# Nanobody design against a DUF6188 family protein

The target is a DUF6188 family protein from Intrasporangium.

Target sequence: MIPSLSDKVLEIAKLDFALMLWTEDNWQITLAGDAVIRRPDHVAERVDTTAQEDQPPESVRALIGRKITGLSVSDRGDLTLSLDDIVIECPVGVDYESWQLNGPRGEIIVCGPGGRLTEWGPRRD

Starting nanobody, numbered sequentially like the target: QVQLVESGGGLVQPGGSLRLSCAASGFDFSFYNLGWFRQDPGKEREFVAALIFNGDTTAYADSVKGRFTISRDNAKNTLYLQMNNPKPEDTAVYYCARLVMLLPAASRSRRNYWGQGTQVTVSS

Co-folded model of the target and the binder:
Amino acid sequence: MIPSLSDKVLEIAKLDFALMLWTEDNWQITLAGDAVIRRPDHVAERVDTTAQEDQPPESVRALIGRKITGLSVSDRGDLTLSLDDIVIECPVGVDYESWQLNGPRGEIIVCGPGGRLTEWGPRRD
Amino acid sequence: QVQLVESGGGLVQPGGSLRLSCAASGFDFSFYNLGWFRQDPGKEREFVAALIFNGDTTAYADSVKGRFTISRDNAKNTLYLQMNNPKPEDTAVYYCARLVMLLPAASRSRRNYWGQGTQVTVSS
């Protein structure tokens, strides 16, 4: 079950062999596929998720402080994350995991090669 | 300069116990998923256990569930694997990992950082 992340605010963004995003309430979104950031009045901006950069590109830094307005996963496993008018896309790959979600109640969803989803959690309280 | 250094491996009797340690440095230990993998010679690395960044969530391979426990000490930047009731099939080199992804396919990617491994041998 894909969680709704609407209204959550991105607090931290890193480029460390994946585009890694954390919300203020401890969700983690990890994009390891061919991620693209689409912003108004910009050419589509490919994120090099094979890179490690202590200071990430401006397109990644611009995500910090933004509110999530939508999260969807296609039948094929492609992830789309919306932050108002910014859209981040992470298509499913064939060789490696493309994205992962981790949540504060122990939610784990991993999109494996070819779009196969593996899920753990949440914890029971 | 992420570093992960495993220790605590060795020879253990079936039904005994052994605790592996992994000293971590060069990153904010509490922000990353951490895990243990193991590898037999000539085989792919196999997932053993993971602990996600939010602290209390663990995942275990079915083959070790109920016998092994993953834990961490953030004050010491140290990850642990408590191995209770080990079996001969648990004999392997055990690797500590800082993980981007939890699934085994990520184990061959530079996306994860790995220690050099520690040998565990369960005597027959």

All structures here are computed, and every effect on binding is a prediction from them, not a measurement.

Step 1. The binder's Phe53, in CDR2, rests against target Trp22, Asn26, Gln28 and Asn102. What does Phe53Trp do to affinity? Result: it leaves predicted affinity about the same, so the starting design remains the reference, the best so far. Tryptophan adds a hydrogen bond to Gln28 but loses Asn102, perhaps an even trade.

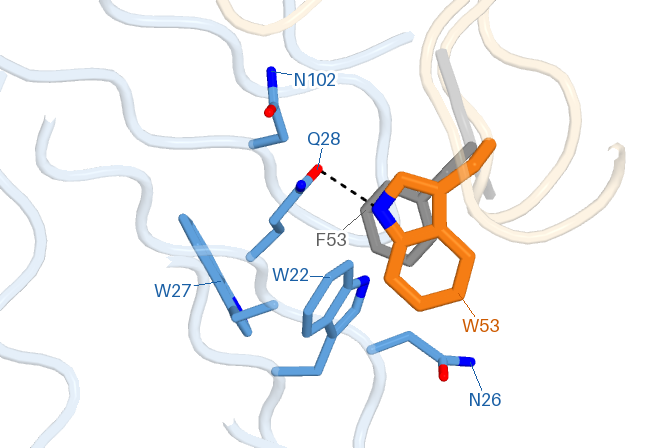
Phe53Trp near target Trp22, Asn26, Gln28 and Asn102, with the old side chain gray, the new one orange and target residues blue. Each close-up shows one of several predicted models, with close polar atoms joined by dashes; the text counts only contacts that most of the models share.

Step 2. Binder Ile52 in CDR2 contacts target Asn102 and Ile108, while Leu103 in CDR3 meets target Val110, Thr118 and Trp120. Suppose Ile52Asn/Leu103Pro were introduced: what would happen? Result: binding would likely improve, and this becomes the reference. Both new residues only graze the target, and nearby contacts shift. These changes do not explain the gain, and neither replacement can be credited alone.

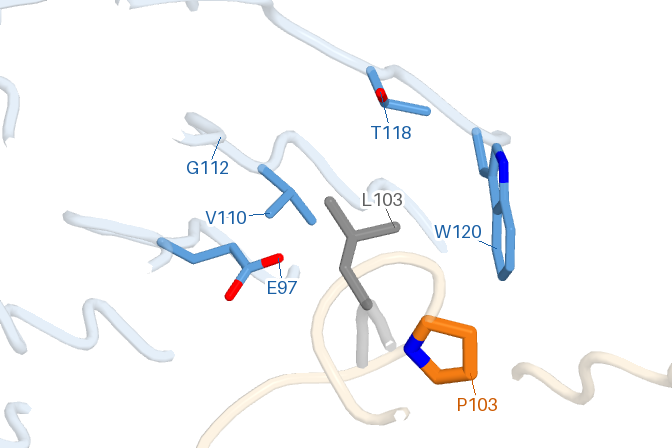
Leu103Pro near target Val110, Thr118 and Trp120.

Step 3. In CDR1, binder Phe31 lies against target Ile12, Lys14 and Trp22. Would Phe31Arg make binding worse or better? Result: better in the model, and it is carried forward. Arginine still packs against Ile12 and Trp22 and forms a salt bridge with target Glu11, while its backbone hydrogen-bonds to target Trp22 and Gln28. A long stem with a charged tip probably suits this greasy patch with an acidic edge.

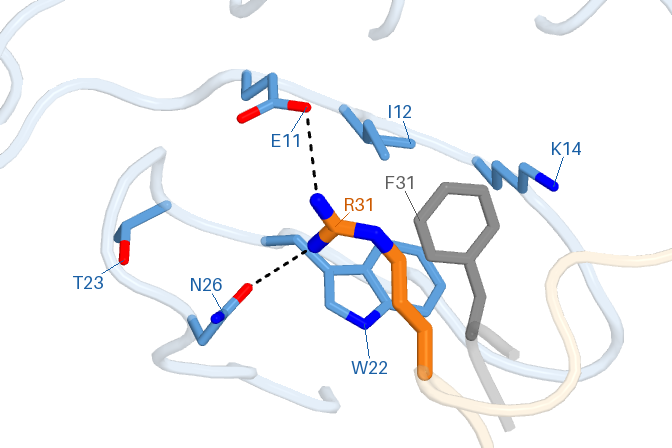
Phe31Arg near target Glu11, Ile12, Lys14 and Trp22.

Step 4. Binder Phe53 now touches target Asn26, Gln28 and Asn102. How does Phe53Ala affect affinity? Result: it reduces predicted affinity, and the reference stands. Alanine hardly reaches Gln28 and Asn102, and neighboring binder residues lose polar contacts with target Gln28, Gly103 and Arg123. A methyl group seems too small for this space.

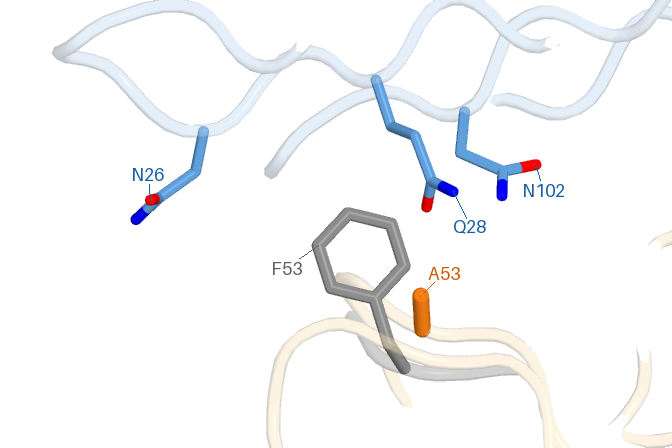
Phe53Ala near target Asn26, Gln28 and Asn102.

Step 5. Binder Asn54 in CDR2 hydrogen-bonds to the backbone of target Asn26 and Gly103 and leans on target Pro104. What would follow from Asn54Gly? Result: probably little change in binding, so the reference is unchanged. Glycine gives up those contacts, but its backbone hydrogen-bonds to target Arg123, which may compensate.

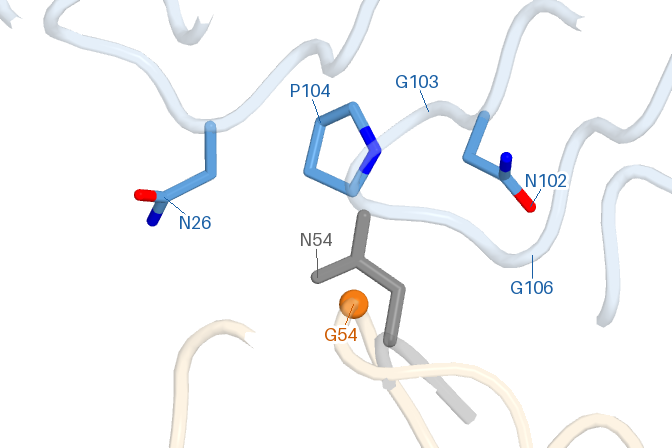
Asn54Gly near target Asn26, Gly103 and Pro104.

Step 6. Besides Asn54 with those same contacts, the binder has Thr57 against target Ile108, and Arg98 in a salt bridge with target Asp16. Its Arg111 hydrogen-bonds to the backbone of target Phe17, Ala32 and Thr49. Would Asn54Phe/Thr57Met/Arg98His/Arg111Met bind worse or better? Result: far worse, by prediction, and the set is discarded. The model cannot place this binder reliably, so its contacts are unknown. Losing both CDR3 arginines is a plausible cause, but no single replacement can be blamed.

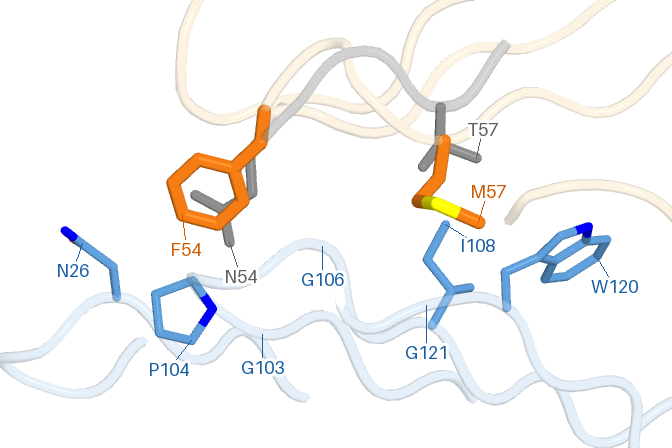
Asn54Phe and Thr57Met near target Asn26, Gly103, Pro104 and Ile108.

Step 7. The reference still has Phe53 against target Asn26, Gln28 and Asn102. What does Phe53Ser do to affinity? Result: it lowers computed affinity and is not kept. Serine hydrogen-bonds to Gln28, but the ring's packing disappears, as does the backbone bond from binder Arg31 to Gln28. Like alanine, serine is probably too short.

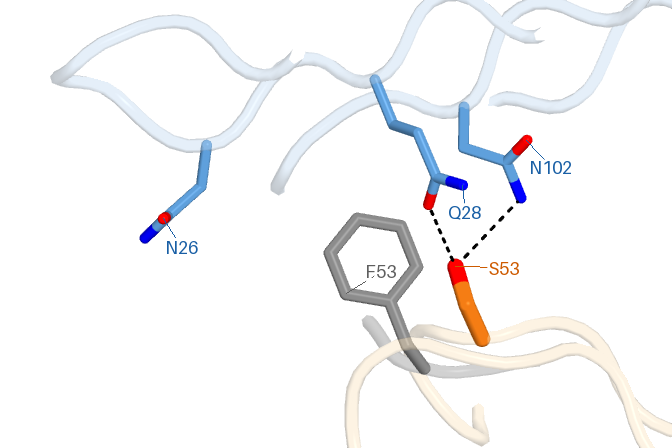
Phe53Ser near target Asn26, Gln28 and Asn102.

Step 8. Binder Arg98 pairs with target Asp16. Suppose Arg98Tyr were made on its own: how would binding respond? Result: it would probably weaken, and arginine stays. Tyrosine hydrogen-bonds to target Asp16 and Gln52 and lies against target Phe17, which binder Arg111 no longer contacts. Neutral contacts apparently cannot make up for the lost charge pair and Arg111's loosened hold.

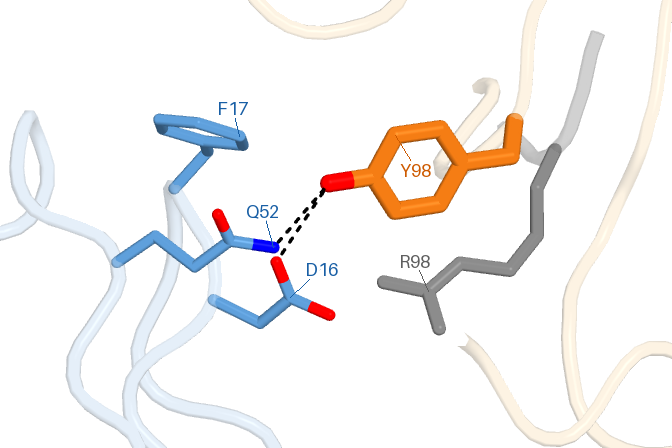
Arg98Tyr near target Asp16, Phe17 and Gln52.

Step 9. In CDR2, binder Asp56 forms a salt bridge with target Arg123. Would Asp56Leu hurt or help? Result: it helps predicted binding, giving a new reference. Leucine settles against target Arg105, and binder Asn54 gains a hydrogen bond to the backbone of target Pro104. Salt bridges must repay the cost of shedding water, so packing against this target loop may be worth more.

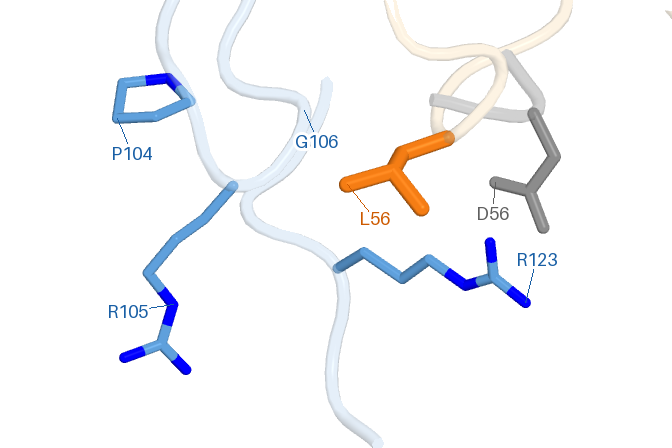
Asp56Leu near target Pro104, Arg105 and Arg123.

Step 10. Binder Met101 in CDR3 nestles among target Thr30, Glu97, Trp99 and Gln100. What is the effect of Met101Gln? Result: predicted affinity falls, and methionine stays. Glutamine hydrogen-bonds to the Glu97 backbone but loses the other partners. Since the two side chains are similar in length, this site likely prefers a nonpolar one.

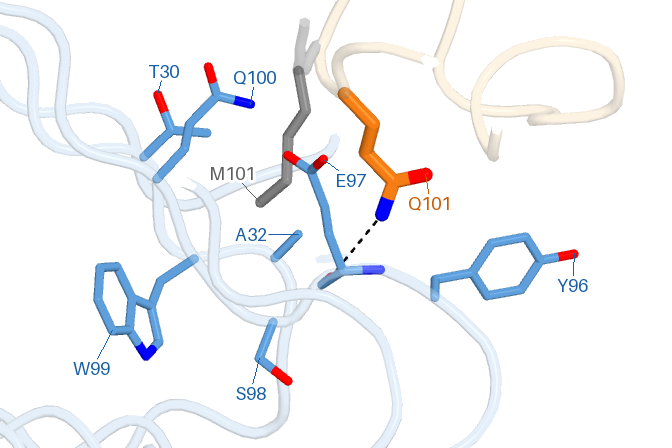
Met101Gln near target Thr30, Glu97, Trp99 and Gln100.

Step 11. Binder Arg98 still has its salt bridge to target Asp16. What would happen with Arg98Glu? Result: binding would likely weaken greatly, so the reference holds. Glutamate puts a negative charge close to Asp16. Attraction presumably turns to repulsion, which would explain a larger penalty than with neutral tyrosine.

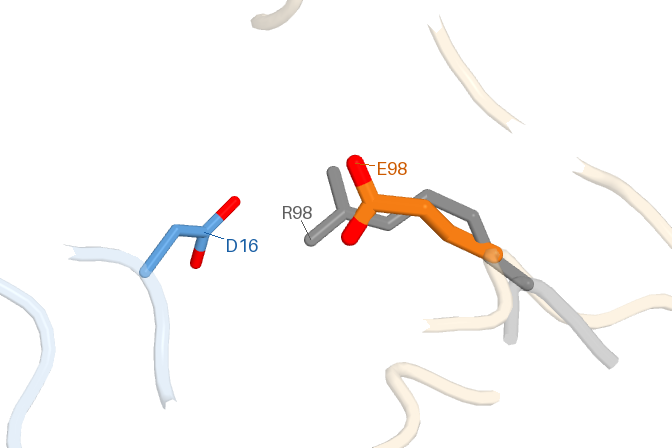
Arg98Glu beside target Asp16.

Step 12. Binder Phe53 currently contacts target Asn26, Asn102 and Gly103. Would Phe53Gln make the binder worse or better? Result: better, as computed, and it joins the reference. Glutamine hydrogen-bonds to target Gln28 and Asn102, and binder Asn33 also bonds to Asn102. Reach appears to matter here: the aromatic rings have it, alanine and serine lack it, and glutamine combines it with an amide suited to these polar partners.

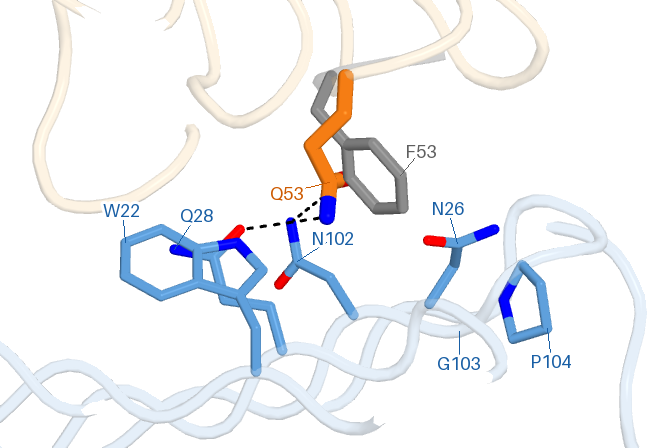
Phe53Gln near target Asn26, Gln28, Asn102 and Gly103.

Step 13. Binder Tyr32 in CDR1 hydrogen-bonds to target Asp16 and covers target Met20 and Trp22. What does Tyr32Gln do to affinity? Result: it sharply reduces predicted affinity and is dropped. Glutamine loses the Asp16 bond and only brushes Met20 and Trp22. This hydrophobic patch probably needs the broad face of a ring.

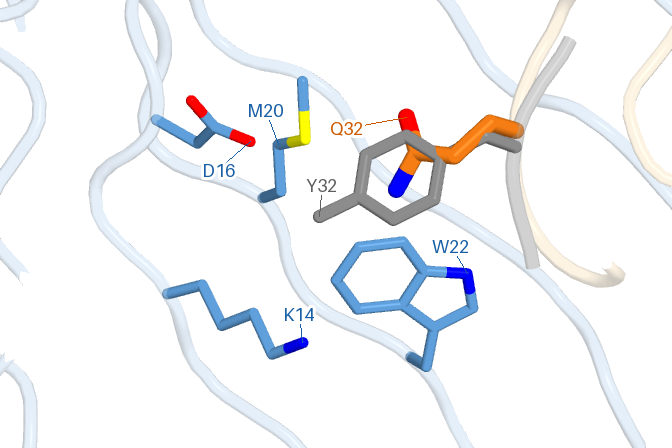
Tyr32Gln near target Asp16, Met20 and Trp22.

Step 14. Binder Leu102 in CDR3 packs against target Ile108, and its backbone hydrogen-bonds to target Gln100. Suppose it were replaced, as Leu102Phe: what then? Result: binding would likely improve, and the reference is updated. Phenylalanine keeps both contacts and also reaches target Trp120, while binder Val100 gains a backbone bond to Gln100. The larger ring presumably buries more nonpolar surface.

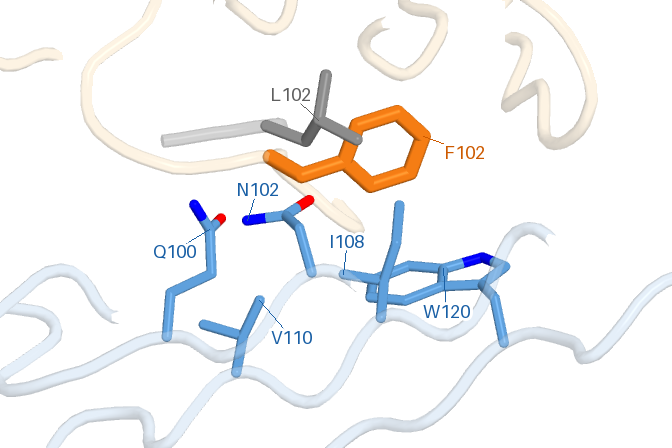
Leu102Phe near target Gln100, Ile108 and Trp120.

Step 15. In CDR3, binder Met101 touches target Glu97, Trp99 and Gln100. Binder Pro103 skims target Trp120, binder Pro104 rests on it, and binder Arg108 just reaches target Tyr96. Would Met101Phe/Pro103Leu/Pro104Ser/Arg108Leu bind worse or better? Result: better in the prediction, and all four are kept. Phe101 adds target Ala32, Ser98 and Val110 to methionine's contacts. Leu103 packs against Trp120, Ser104 against Glu97, and Leu108 against Tyr96 and Glu97, although binder Gln53 loses its bond to target Gln28. Broader packing probably explains the gain, but the individual contributions cannot be separated.

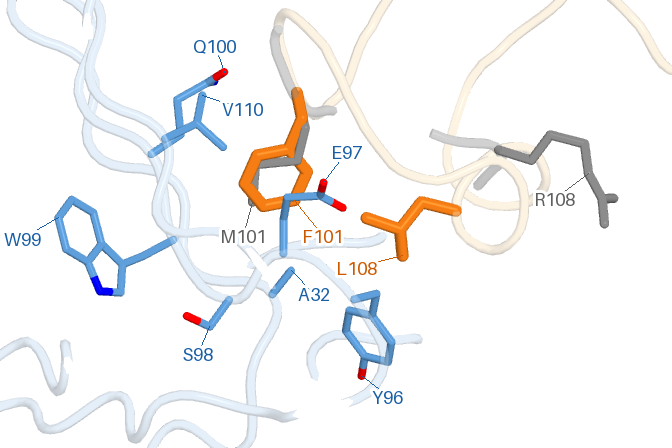
Met101Phe and Arg108Leu near target Ala32, Tyr96, Glu97, Trp99 and Val110.

This design is the best overall, with a confidently modelled interface and far better predicted binding than the start. It carries Phe31Arg/Ile52Asn/Phe53Gln/Asp56Leu/Met101Phe/Leu102Phe/Pro104Ser/Arg108Leu, with position 103 back to leucine.

Final sequence: QVQLVESGGGLVQPGGSLRLSCAASGFDFSRYNLGWFRQDPGKEREFVAALNQNGLTTAYADSVKGRFTISRDNAKNTLYLQMNNPKPEDTAVYYCARLVFFLSAASLSRRNYWGQGTQVTVSS

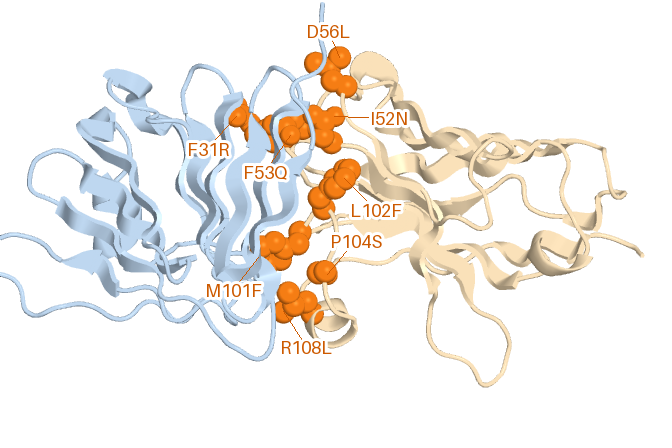
The final complex, with the target pale blue, the binder pale orange and side chains that differ from the start as orange spheres.

The predictions favor a binder with arginine at 98 facing target Asp16, tyrosine at 32 over target Met20 and Trp22, and arginine at 31 reaching target Glu11. In CDR3 they favor large nonpolar side chains at 101, beside target Trp99, and at 102, against target Ile108 and Trp120. Binder Arg111 holds several target backbone groups, though it is never tested alone. In CDR2 they favor leucine at 56 and glutamine at 53, although the latter's contacts fade in the final model, while 54 tolerates glycine. They argue against short side chains at 53, glutamine at 32 or 101, and losing the positive charge at 98, above all by reversing it.